User: The target is a phosphoesterase from Lactobacillales: MKIVIVSDNHGQELTLRKIFDHFSGEKVTFVHTGDSEFPYKDGLLSHCVRVTGNCDYDMEYPEFEVFEVEGITFFVTHGHHQYVNAGREYLANMAKEKGASIALYGHTHKLNAETVDGVLCINSGSTNFPRGTYAGTASYAVLEILSKEQICLTYYTTKHEVLDDLVLNYTWSPEGGYTLDS

The starting minibinder is: MESFQIRARDADGNEYTAQVYLYRPLDDPSERGYFILNFGPNGRLISVTDAEFEELLAEADAVAEAREQ

How does it sit?

Reply: The binder's strands carry Y21, Y23, F35 and L37 against a target patch around F20, S24, F30 and H47. Binder loop residues L45 and S47 reach target F67 and E70, and the binder's helix meets target K27 through D50 and F53. All structures and binding effects here come from computation, not measurement.

User: Binder Y21 touches target S46 and H47 and hydrogen-bonds to the S46 backbone. Tighter or looser binding after Y21F?

Reply: Neither, really, as predicted. The ring keeps both neighbours, so the lost hydrogen bond seems dispensable. The starting design remains the baseline.

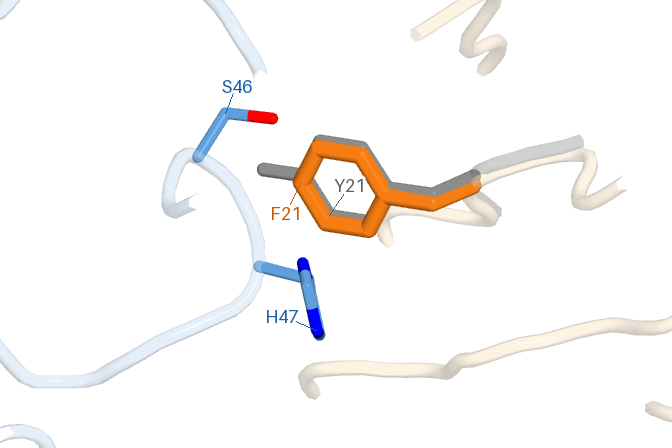
Y21F beside target S46 and H47, with the old side chain gray, the new one orange and target residues blue. Here and below, any dashes link polar atoms that lie close in one sampled model; only those that persist from model to model count as bonds in the text.

User: Binder F35 nestles among target F20, S24, F30 and H47, L45 touches target F67, and D50 forms a salt bridge with target K27. Is the F35L, L45P, D50W mutant expected to keep, gain or lose binding?

Reply: Likely to lose it heavily, with no reliable pose. Removing an aromatic ring, constraining the loop or breaking the charge pair could each be responsible.

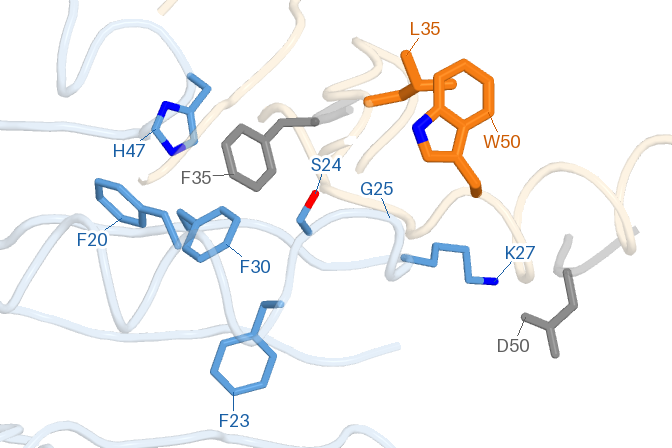
F35L and D50W laid onto the baseline pose, near target F20, K27, F30 and H47.

User: Binder I46, A51 and E65 make no lasting target contact. Is binding gained or reduced with I46R, A51E and E65A?

Reply: Neither; the prediction is essentially unchanged. The new side chains also stay clear of the target, which probably explains it. The baseline stands.

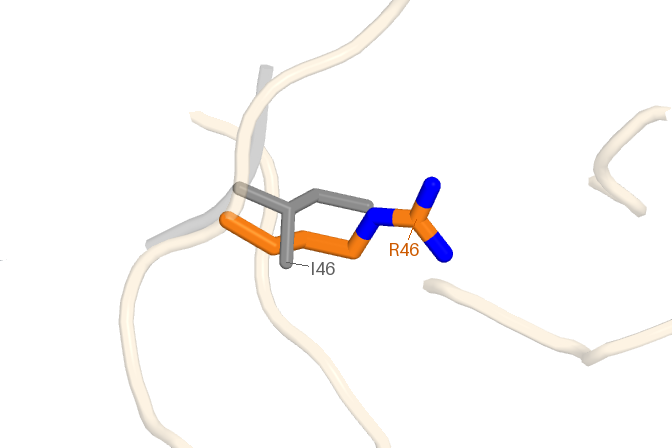
I46R, with no target residue close enough to draw.

User: Does pairing Y21F, beside target S46 and H47, with L45V, beside target F67, strengthen binding?

Reply: Yes, it strengthens predicted binding, and this mutant becomes the baseline. F21 keeps its neighbours, while V45 touches target V49 and F67 and forms a backbone hydrogen bond with target E68. Since Y21F alone is neutral, L45V probably drives the gain, perhaps because compact, branched valine suits an extended backbone along the target's strand.

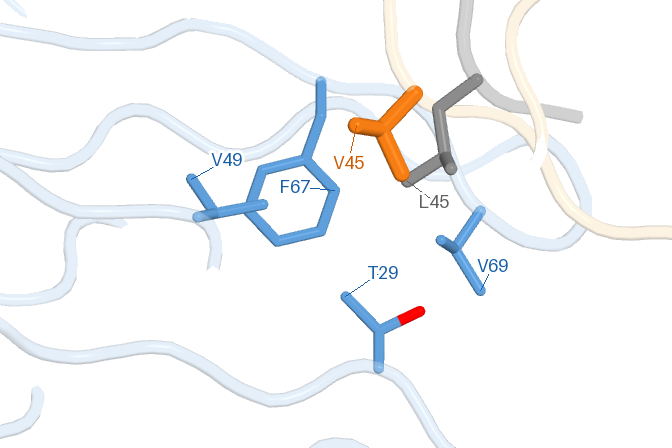
L45V among target T29, V49, F67 and V69.

User: Binder F21 rests against target S46 and H47, and F53 against target G25, E26 and K27. Should F21Y with F53H go into affinity maturation?

Reply: No; the pair is predicted to undermine binding. Y21 and H53 hydrogen-bond to the backbones of target S46 and G25 respectively, but binder L37 leaves target H47. The polar gains may not repay the lost hydrophobic contact.

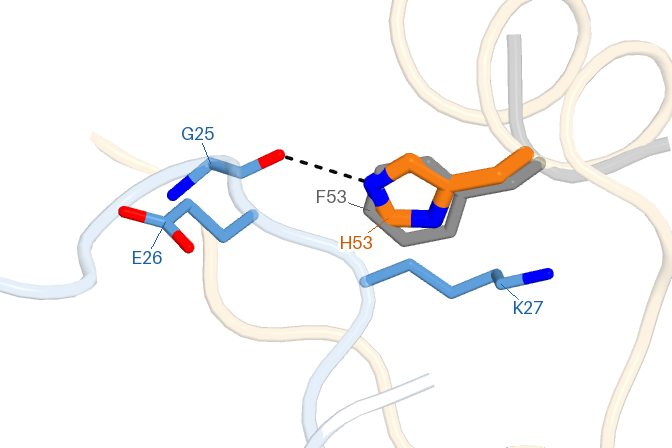
F53H beside target G25, E26 and K27.

User: Binder V48 hydrogen-bonds through its backbone to target K27, and F21 covers target S46 and H47. After F21S and V48D, does the binder bind more or less avidly?

Reply: Far less avidly, by prediction, and no dependable pose emerges. Serine cannot cover what a ring does, and aspartate may disturb the loop, but their effects cannot be separated.

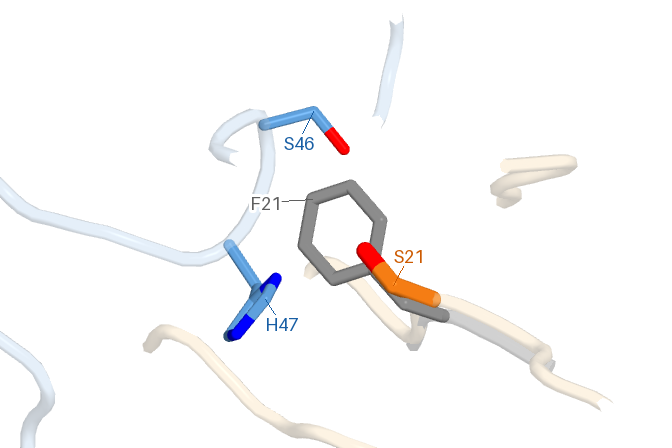
F21S beside target S46 and H47.

User: Tighter or looser after F35N alone, at the ring lying among target F20, S24, F30 and H47?

Reply: Much looser in the model. N35 touches target F30 and hydrogen-bonds to H47 but loses F20 and S24, while binder L37 and V45 slip off target H47 and F67. A small amide seems a poor filling for this aromatic site.

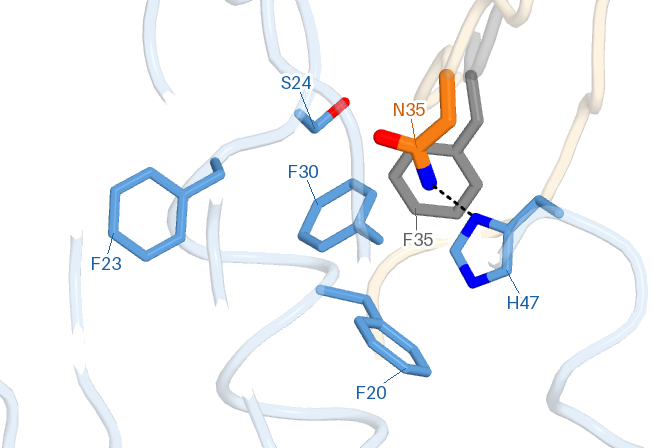
F35N among target F20, F23, S24, F30 and H47.

User: Is F35V, in that same aromatic site, expected to keep, gain or lose binding?

Reply: Likely to lose a great deal; the binder finds no convincing position. Hydrophobicity alone appears insufficient without a ring's reach and flat face.

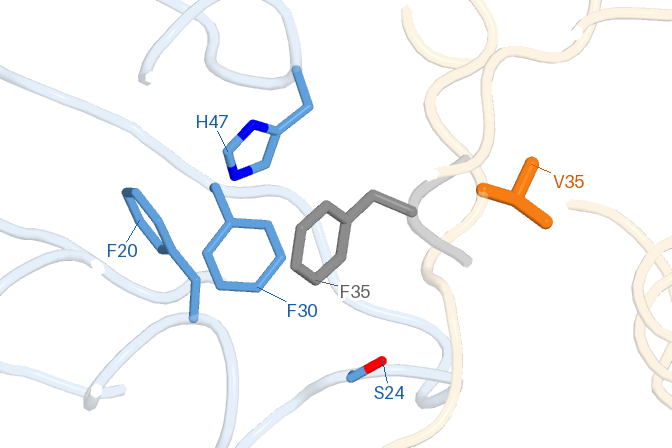
F35V laid onto the baseline pose, near target F20, S24, F30 and H47.

User: Binder S47 touches target V69 and hydrogen-bonds to the E70 backbone. Is binding gained or reduced with S47Y?

Reply: Sharply reduced, the prediction says, with no trustworthy pose. Tyrosine is probably too bulky for a loop lying so close to the target.

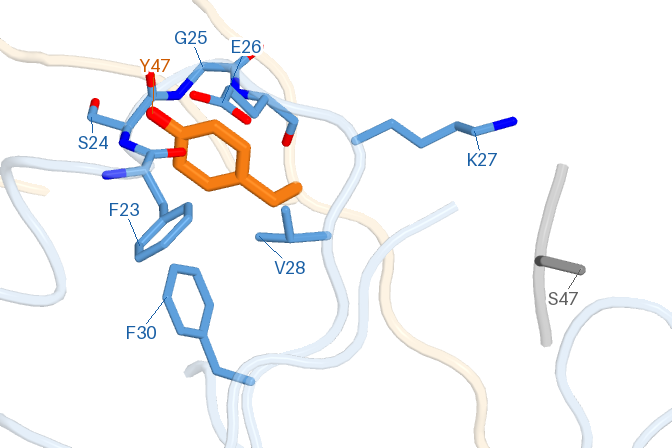
S47Y laid onto the baseline pose, near target F23, K27, V28 and F30.

User: Binder F21 touches target S46 and H47, R44 touches target V66, and V45 meets target V49, F67 and the E68 backbone. Do F21Y, R44K and V45I strengthen binding?

Reply: No, predicted binding weakens. Y21 regains its hydrogen bond, but K44 has no stable partner and I45 keeps only target F67. Even conservative replacements may unseat this loop, though none is isolated here.

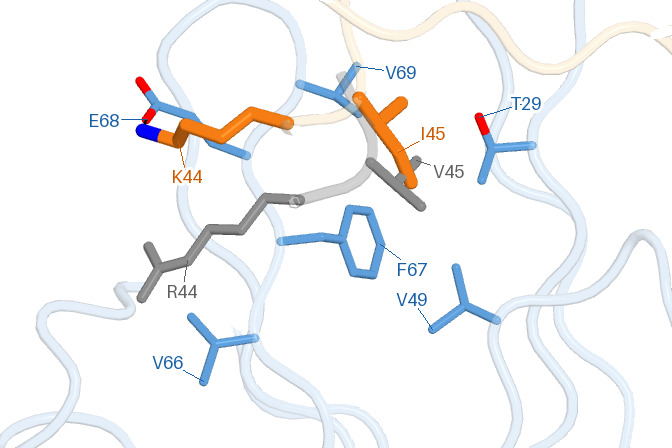
V45I and R44K near target V49, V66, F67 and E68.

User: Binder M1 grazes target G43, L44, S46 and H47, while R44 leans on target V66. Should M1V with R44G go into maturation?

Reply: No; predicted binding falls steeply, and the placement becomes uncertain. Glycine removes the side chain that meets V66 and may slacken the loop, although M1V could contribute.

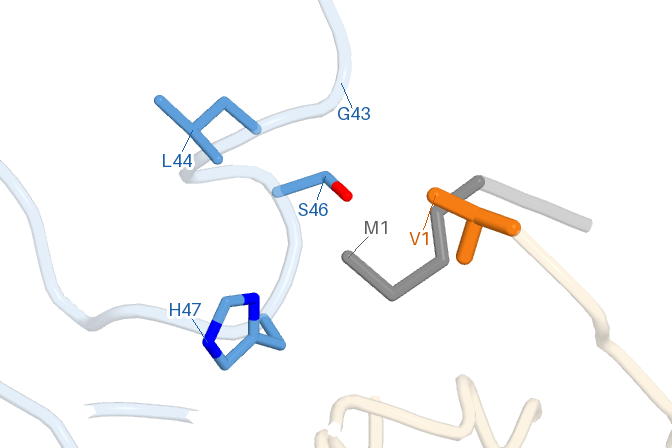
M1V laid onto the baseline pose, near target G43, L44, S46 and H47.

User: Binder A8 has no regular target partner, and S47 meets target V69 and E70. More or less avid after A8V and S47E?

Reply: Much less avid, it seems from the model. V8 stays away from the target. E47 keeps the hydrogen bond to target E70 but loses V69, and binder V45 shifts from target F67 to V69. A larger, acidic side chain beside E70 may displace the loop, or V8 may strain the fold.

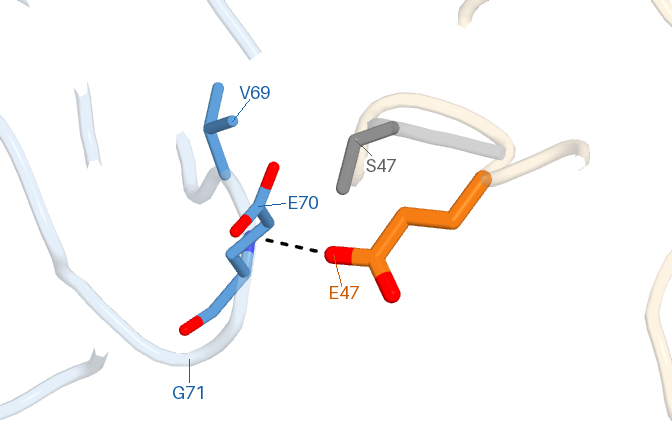
S47E beside target V69, E70 and G71.

User: Binder L26 touches target R17, K18 and D21, and M1 only brushes the region around target H47. Tighter or looser after M1Y and L26I?

Reply: Looser, as computed. Y1 settles against target G43, L44 and H47. I26 keeps its backbone hydrogen bond to target D21 but otherwise touches only R17. Leucine's shape may suit this helix better, though Y1 could also be a cost.

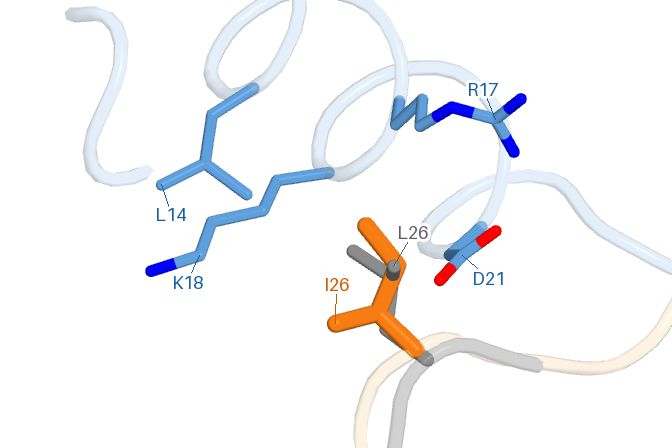
L26I near target L14, R17, K18 and D21.

User: Binder G33 makes only glancing contact with target S24. Is G33F expected to keep, gain or lose binding?

Reply: Likely to gain, and it becomes the baseline. F33 lies against target S24, binder Y23 moves from S24 toward target R17 and F20, and binder S47 adds a backbone hydrogen bond with target E68. The ring plausibly fills vacant space, and it may also steady the strand.

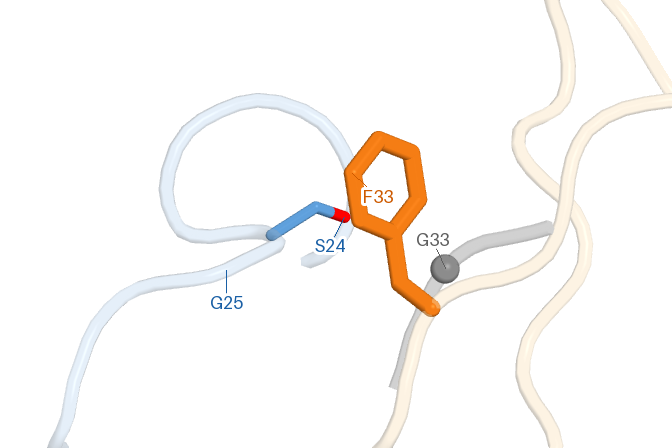
G33F beside target S24 and G25.

User: Binder F21 touches target S46 and H47, F35 occupies the site around target F20 and F30, and F53 touches target E26 and K27. Is binding gained or reduced with F21Y, F35Y and F53L?

Reply: Greatly reduced in the prediction, with no credible pose. Added hydroxyls could be costly to bury, or leucine may cover too little; the cause is unresolved. The baseline stands.

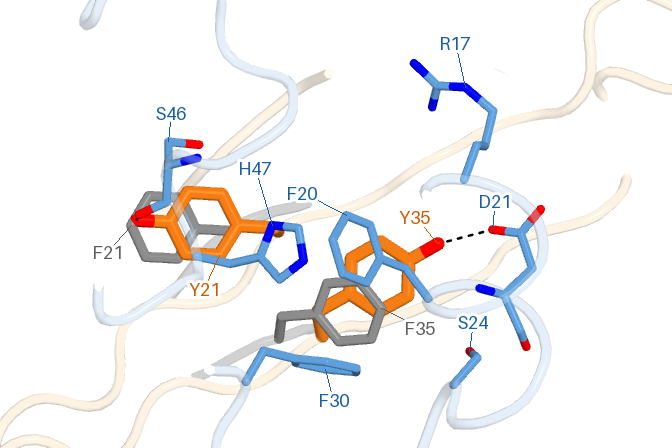
F35Y and F21Y near target F20, F30, S46 and H47.

User: Binder L22 and N38 lack lasting target contacts, while F35 meets target F20, S24, F30 and H47. Do L22P, F35Y and N38A strengthen binding?

Reply: Yes, predicted binding strengthens, making this the baseline. Y35 retains target F20, F30 and H47, binder Y23 now hydrogen-bonds to target S24, and binder F33 extends to target G25. P22 and A38 remain off the interface but might reshape the strands, so no single replacement earns the credit. Tyrosine can evidently fit at 35, suggesting the previous loss involves F21Y or F53L.

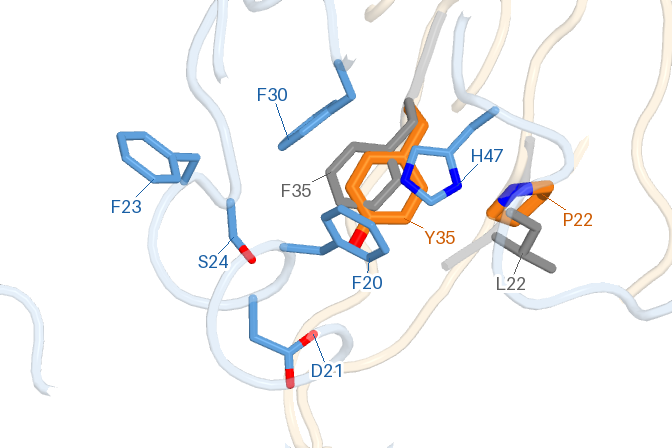
F35Y and L22P near target F20, D21, S24, F30 and H47.

User: Which design is best overall?

Reply: That last mutant, carrying Y21F, L22P, G33F, F35Y, N38A and L45V. Its modelled interface is confident and its predicted binding far better than the start's. Its sequence is: MESFQIRARDADGNEYTAQVFPYRPLDDPSERFYYILAFGPNGRVISVTDAEFEELLAEADAVAEAREQ

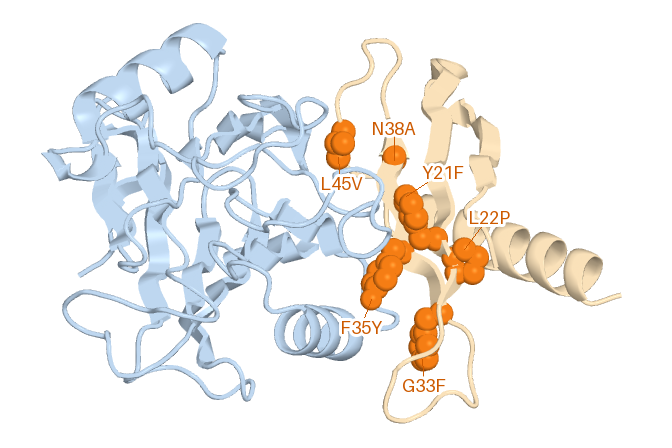
The final complex, target pale blue and binder pale orange, with side chains that differ from the start as orange spheres.

User: What does this target want from a binder?

Reply: The predictions favor an aromatic face: phenylalanine or tyrosine at binder 35 against target F20, F30 and H47, phenylalanine at 33 over target S24, and a ring, preferably phenylalanine, at 21 beside target H47. Along the target's V66 to E70 stretch, they favor arginine at binder 44, valine at 45 and a small serine at 47, with backbone hydrogen bonds to target E68. The best design also keeps L26 against target R17, and D50 and F53 at target K27, though these, like R44, are only replaced in combination.

The clearest things to avoid are small side chains at binder 35 and bulk at 47. Mutants with acid at 47 or 48, or glycine at 44, also fare poorly in prediction, with less certain blame.